Target, a GYD domain-containing protein: MKCETQTQNVGIYGIYGTHTTEACPLFNEENRKLLLEVASTFENDASKKGIKVISMYHSGLEHTFEWIVEAPGAHAIQDLMVQTKVAKFNSTKIVPLRTTQDVVEYCQSIE

Starting antibody Fv, numbered sequentially along each chain: VH: QVQLLESGAELARPGASVKLSCKASGYTFTNAEFQWVRQRPGQGLEWIGAINPKYGVTRYSQKFKGKATLTADTSSSTASMQLSSLASEDSAVYYCAREEKIDEYWGQGTSVTVSS VL: DIQMTQSPSSLSASLGGKVTITCKANQDISGSVAWYQHKPGKGPRLLIYYASNLQSGISSRFSGSGSGRDYSFSISNLEPEDAATYYCLQEYGSTYTFGGGTKLEIK

Here is the predicted structure of the unmutated complex.
Amino acid sequence: MKCETQTQNVGIYGIYGTHTTEACPLFNEENRKLLLEVASTFENDASKKGIKVISMYHSGLEHTFEWIVEAPGAHAIQDLMVQTKVAKFNSTKIVPLRTTQDVVEYCQSIE
Amino acid sequence: QVQLLESGAELARPGASVKLSCKASGYTFTNAEFQWVRQRPGQGLEWIGAINPKYGVTRYSQKFKGKATLTADTSSSTASMQLSSLASEDSAVYYCAREEKIDEYWGQGTSVTVSS
Amino acid sequence: DIQMTQSPSSLSASLGGKVTITCKANQDISGSVAWYQHKPGKGPRLLIYYASNLQSGISSRFSGSGSGRDYSFSISNLEPEDAATYYCLQEYGSTYTFGGGTKLEIK
Repeated sequence: MKCETQTQNVGIYGIYGTHTTEACPLFNEENRKLLLEVASTFENDASKKGIKVISMYHSGLEHTFEWIVEAPGAHAIQDLMVQTKVAKFNSTKIVPLRTTQDVVEYCQSIE
Repeated sequence: QVQLLESGAELARPGASVKLSCKASGYTFTNAEFQWVRQRPGQGLEWIGAINPKYGVTRYSQKFKGKATLTADTSSSTASMQLSSLASEDSAVYYCAREEKIDEYWGQGTSVTVSS
Repeated sequence: DIQMTQSPSSLSASLGGKVTITCKANQDISGSVAWYQHKPGKGPRLLIYYASNLQSGISSRFSGSGSGRDYSFSISNLEPEDAATYYCLQEYGSTYTFGGGTKLEIK
């Protein structure tokens, strides 16, 4: 089956978000409430979709965040970001990643 | 294995307050909530609220805002629920639960009886 | 708070049979529903999470399905131990909501 060439594989993904100053939880009460809820529930909601949270970091005055997860694919991550409403006030990018160890192993196999 | 041990049965007068506790033992993940559920006699399950002990963030069913106050102590892995202004309709079995990813653990239930 | 309408409120079925219980949310909950078994004197037991995923250690006789607002839960090959009250729980909103429950009797 041709769709066996997958764009969705279990792997590590970076989730990179940005929001406007007007949408920032520091200044926007509605989004502040959403952020607090996300902090409380996100890992549990993620686990139900097969997503393991590796790390979550925010840069407040840059109005950005970086979340690293292991997931079955980008669509599961999309569904999570919509359910939690993080996607309501953030533009997000979902980037497949590999560890340095993975890259080394691939390079060694070429020899 | 995580085990949840709830505090003992409570008998209270109308208008009083009680504080129920739920202690997790064994293995504890860092970012899991304690949740509280009750069942009144002859009634279904009611979700009361939850607390994330790492961040202290609480969520309450609209019905239980002002009735229940959730706190947690991460150093003792203990969640507590204070029920205020008790009335006869607060007589119920109260359960705590801890959802750790897809694993779920429940306490044995604490009976609260409110009588004049 | 999101409302969950569970039906039927009770039902009776024979050993080896199959039953189906439904829950309807008053808004789209995107599969964020769990199904619980509750027996007197015990805490609730999670059977199905995220609409259709079987909890670890739970018999494959239990199943769940649905999307949007409408969700179903089924038990096949009924056994005497299945006599209990069953609940759906929505986990989509900022607060959770149980359905009203379905008492299952095995005759």

All interfaces here are computer models, and their effects on binding are predicted rather than measured.

## Variant 1

What happens with heavy E33V, heavy E99V and light S32G?

Computed binding drops sharply. In the parent, heavy E33 and light S32 hydrogen-bond to target S40 and Q83, respectively, while heavy E99 bonds to target N44 and forms a salt bridge with K48. Valine and glycine side chains can do neither, which may explain why the variant cannot be docked reliably.

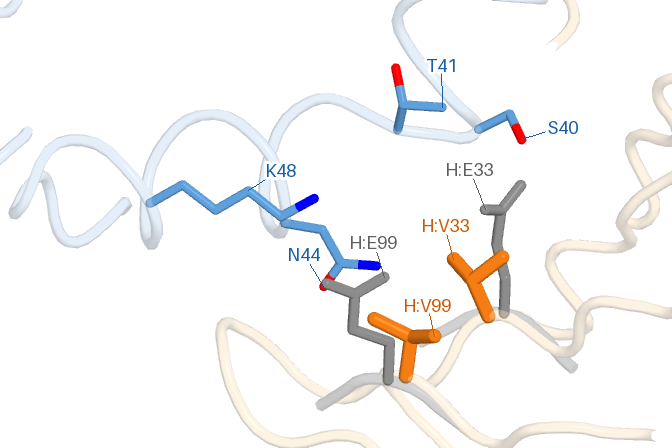
Heavy E33V and E99V near target S40, T41, N44 and K48, with old side chains gray, new ones orange and target residues blue. These views use one predicted model apiece and draw its polar contacts as dashes; only those that persist from model to model count as bonds in the text.

## Variant 2

How do heavy Y55G and I102E fare?

They are predicted to impair binding severely, leaving the antibody's placement uncertain. Heavy Y55 in CDR-H2 rests against target A39, and heavy I102 in CDR-H3 against target S47. Removing the ring and charging a hydrophobic position probably sacrifice this packing.

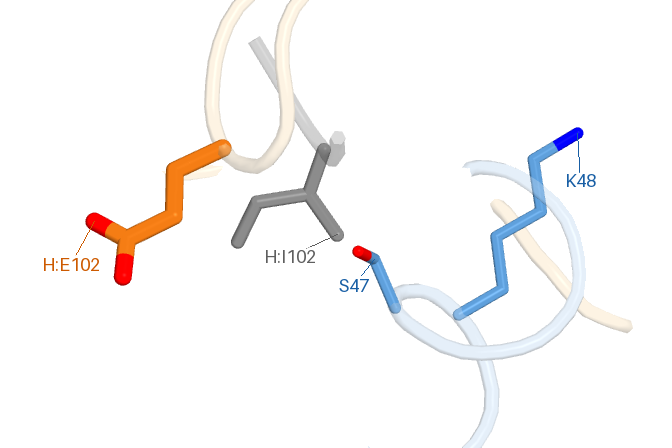
Heavy I102E, overlaid on the parent's pose, beside target S47 and K48.

## Variant 3

What follows from heavy V57Y, heavy E99S and light E91Q?

This variant underperforms badly in silico. Both glutamates pair with target K48 in the parent, and neither replacement is charged. Tyrosine may also crowd target L36 and S40, where heavy V57 sits, but no dependable structure emerges to check this.

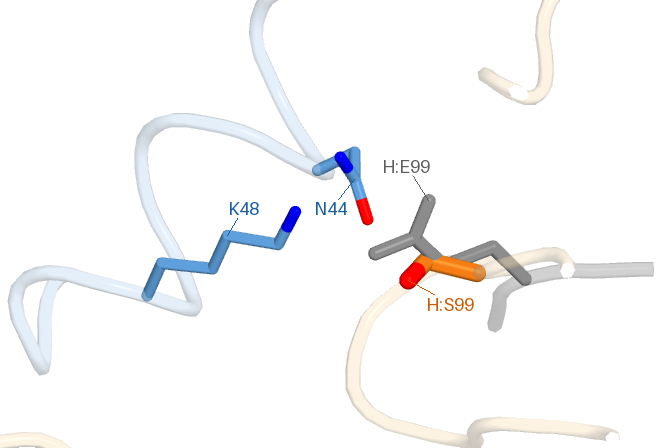
Heavy E99S with target N44 and K48.

## Variant 4

What do light E91Y and S94N do in CDR-L3?

The pair is predicted to be strongly deleterious, with no clear binding mode. Tyrosine forfeits the salt bridge to target K48, and asparagine may not reproduce serine's hydrogen bond to target E37.

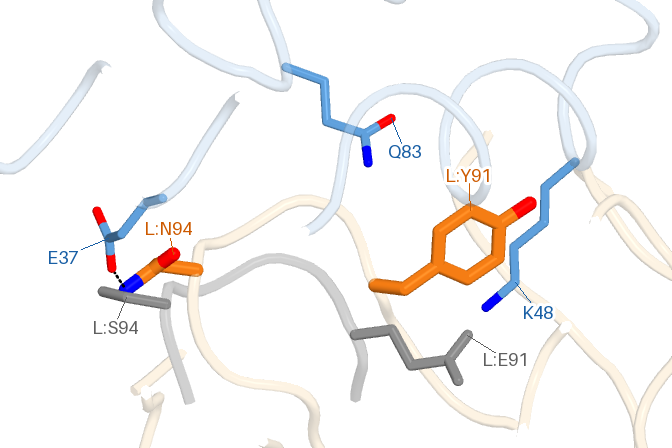
Light E91Y and S94N with target E37, K48 and Q83.

## Variant 5

How does CDR-H3 respond to heavy K101G and I102V?

Computed binding goes up, making this the new parent. Heavy K101 only grazes target N44 and S47, whereas glycine makes a backbone hydrogen bond to N44. Valine keeps isoleucine's contact with target S47 and adds K48. Smaller residues may let the loop settle closer, with less positive charge near the target lysine.

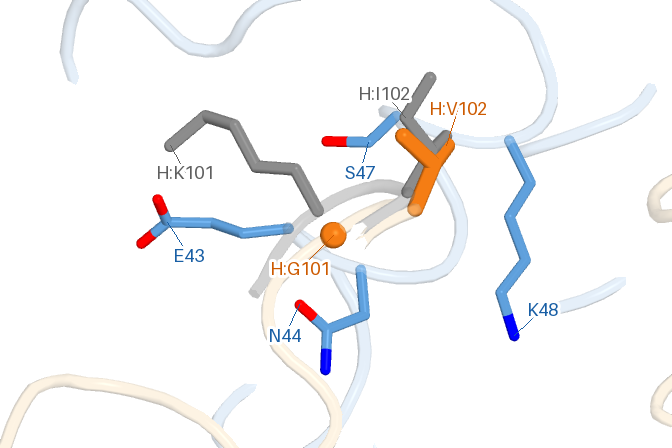
Heavy K101G and I102V with target E43, N44, S47 and K48.

## Variant 6

What is the effect of heavy N52K with light S94Q?

By the model, this antibody is far less likely to bind, and its position is unresolved. Heavy N52 nestles against target S40 and bonds to its backbone, while light S94 bonds to target E37. Longer side chains plausibly overshoot these partners.

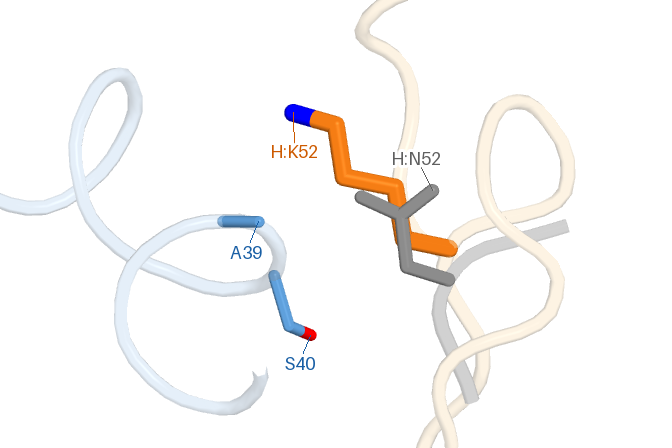
Heavy N52K with target A39 and S40.

## Variant 7

What does light E91D do alone?

It is predicted to improve binding and is carried forward. Aspartate retains the salt bridge to target K48 and the backbone hydrogen bond to Q83, and now also packs against K48. The shorter acid apparently fits better, even though light S32 and Y50 lose their hydrogen bonds to target Q83 and K49.

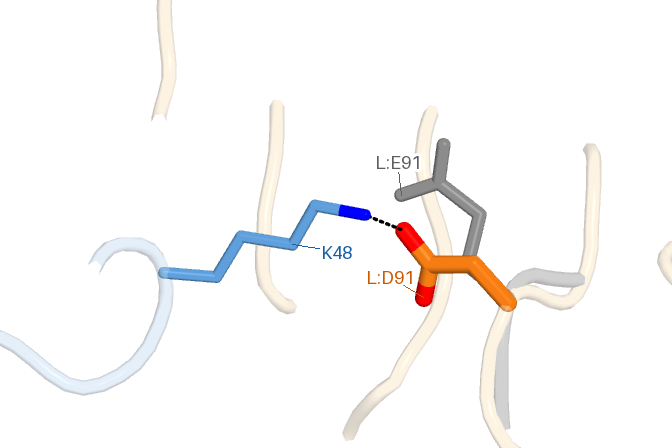
Light E91D with target K48.

## Variant 8

Where do heavy E33F, E99S and G101D lead?

Computed binding falls steeply, and no convincing complex forms. Heavy E33 only skims the target in this parent, but phenylalanine adds bulk there. Serine gives up the salt bridge to target K48, and aspartate could disturb the backbone contact that heavy G101 makes with target N44.

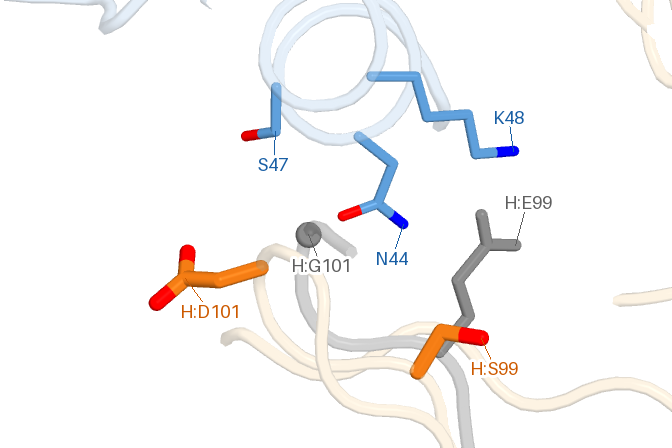
Heavy G101D and E99S, overlaid on the parent's pose, near target N44, S47 and K48.

## Variant 9

How about heavy N52D, heavy G101D and light Y92V?

Together they are predicted to be highly deleterious. The aspartates put charge where neutral residues bond to target S40 and N44, and valine removes the ring lying against target Q83. Without a trustworthy pose, any of these could be responsible.

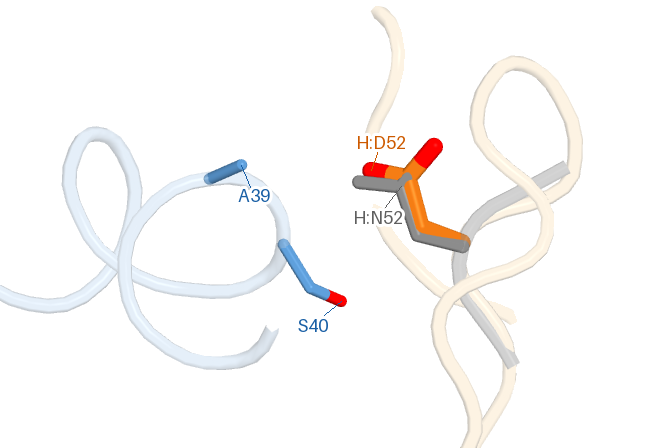
Heavy N52D, overlaid on the parent's pose, beside target A39 and S40.

## Variant 10

What comes of heavy F29S, A32G and E33N in CDR-H1, plus light S30G in CDR-L1?

The variant outperforms the parent in silico and replaces it. Heavy N33 hydrogen-bonds to the backbone of target S40, a residue the glutamate only brushes. An amide can donate hydrogen bonds as well as accept them, which may suit this spot. The other mutated residues make no lasting target contact but could reshape their loops. Meanwhile, heavy E99's bond to target N44 no longer uses the backbone, and light S94 loses its bond to target E37.

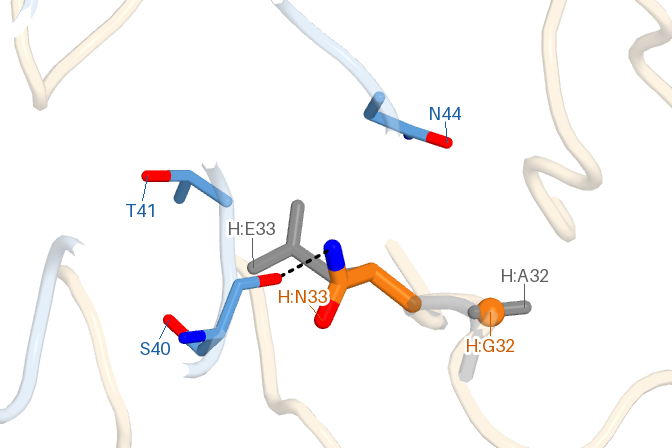
Heavy E33N and A32G with target S40, T41 and N44.

## Variant 11

How do heavy N52R, R59N and E99H combine with light Y92E?

They are predicted to impair binding greatly, and the model finds no settled arrangement. The parent's heavy N52 and R59 lie against target S40 and T41, and light Y92 against target Q83. Changing their size and charge probably disrupts that fit, while histidine cannot replace an acid opposite target K48.

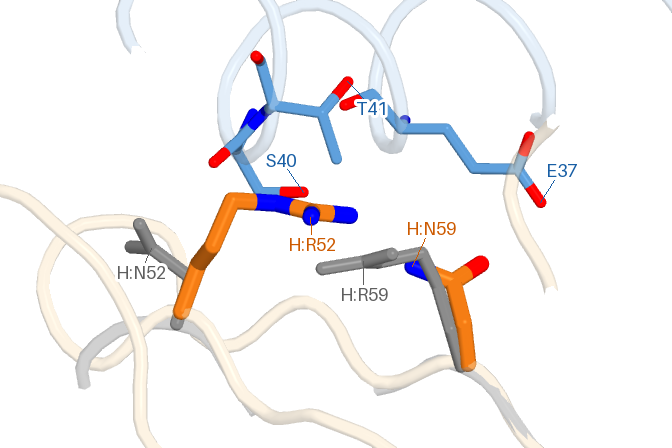
Heavy N52R and R59N, overlaid on the parent's pose, near target E37, S40 and T41.

## Variant 12

What changes with heavy V102A, heavy E104D and light G93D?

The set is predicted to be beneficial and is kept. Light D93 forms a salt bridge with target K85, where glycine has no stable contact. Heavy A102 preserves the packing on target S47 and K48, and heavy 104 remains without a steady partner. Light S94 regains its bond to target E37, and light Y96 gains one to target K48. The new charge pair is a plausible contributor, though it is not tested alone.

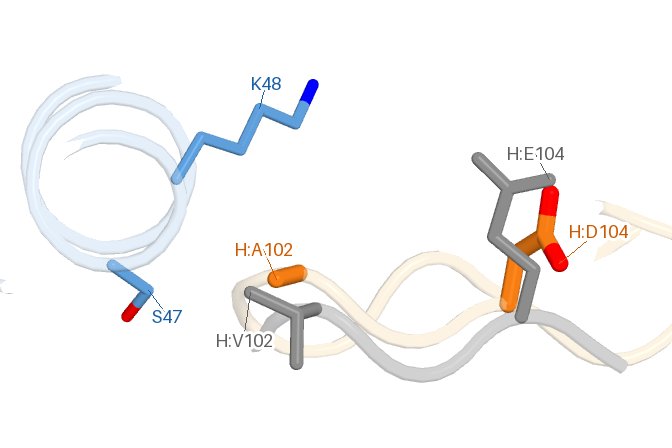
Heavy V102A and E104D with target S47 and K48.

## Variant 13

What results from heavy E99L and light Y92L?

Binding becomes much less likely, by the model, with no reliable docking. Leucine offers neither heavy E99's hydrogen bond to target N44 nor its charge for K48, and may cover target Q83 less well than light Y92's ring.

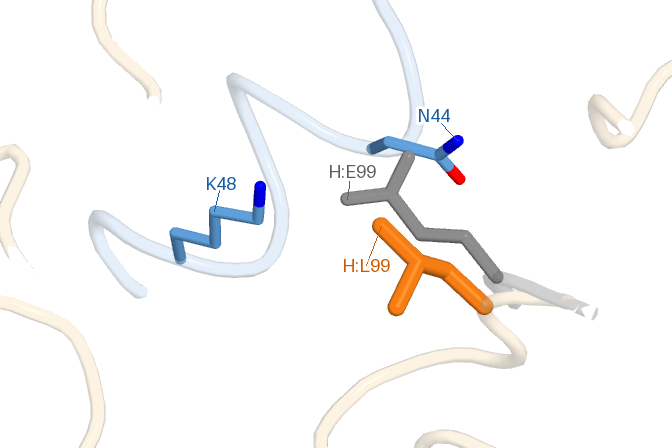
Heavy E99L, overlaid on the parent's pose, beside target N44 and K48.

## Variant 14

How do heavy N31Y, heavy Y55S and light Y92F perform?

Computed binding goes far down, and the antibody shifts. Heavy Y31 packs against target S40 in place of asparagine's bond to E43. Heavy S55 loses tyrosine's packing on target A39 and scarcely reaches E37. Light F92 leaves target Q83 for K49 and D79. Heavy N33 and V57 also let go of target S40, so the new contacts seem a poor exchange for the old.

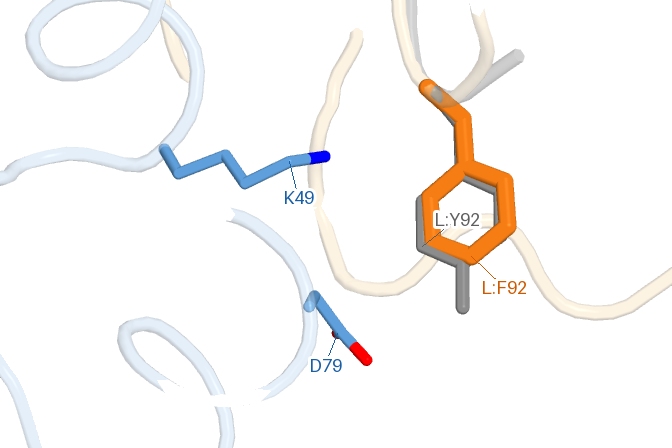
Light Y92F near target K49 and D79, with the parent overlaid on the new pose.

## Variant 15

What do heavy N33D, Y55F and V57Q bring?

The variant underperforms by a wide margin in silico and cannot be placed with confidence. Aspartate lacks the amide that likely bonds to target S40's backbone, phenylalanine drops the hydroxyl from the ring beside target A39, and glutamine brings a polar group toward hydrophobic target L36. Their effects cannot be separated.

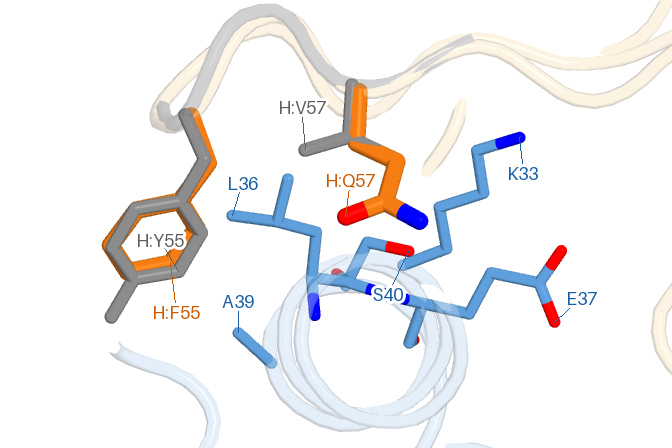
Heavy V57Q and Y55F, overlaid on the parent's pose, near target K33, L36, E37, A39 and S40.

## What the predictions favor

Variant 12 is the best overall, with far better predicted binding than the start. It carries heavy F29S, A32G, E33N, K101G, I102A and E104D, and light S30G, E91D and G93D.

Final sequence: VH: QVQLLESGAELARPGASVKLSCKASGYTSTNGNFQWVRQRPGQGLEWIGAINPKYGVTRYSQKFKGKATLTADTSSSTASMQLSSLASEDSAVYYCAREEGADDYWGQGTSVTVSS VL: DIQMTQSPSSLSASLGGKVTITCKANQDIGGSVAWYQHKPGKGPRLLIYYASNLQSGISSRFSGSGSGRDYSFSISNLEPEDAATYYCLQDYDSTYTFGGGTKLEIK

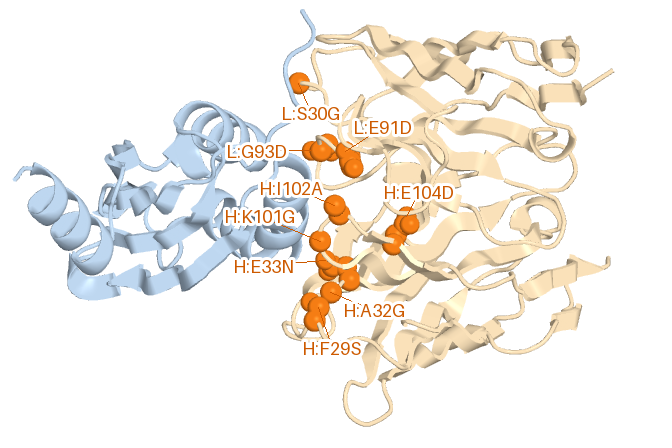
The final complex, with the target pale blue, the binder pale orange and side chains that differ from the start as orange spheres.

The predictions favor acids facing the target's lysines: heavy E99 and light D91 at K48, and light D93 at K85. They favor small residues at heavy 101 and 102, along the target helix bearing N44, S47 and K48, and neutral asparagines at heavy 31, 33 and 52, around target E43 and S40. Packing comes from heavy Y55 and V57 near target A39 and L36, and from light Y49, Y50 and Y92 on target K48, K49 and Q83.

They argue against neutralizing the acids around target K48, putting charge at heavy 52, or replacing heavy Y55 or light Y92. Only light E91D is tested alone, so the other preferences are inferred from combined mutations and modelled contacts.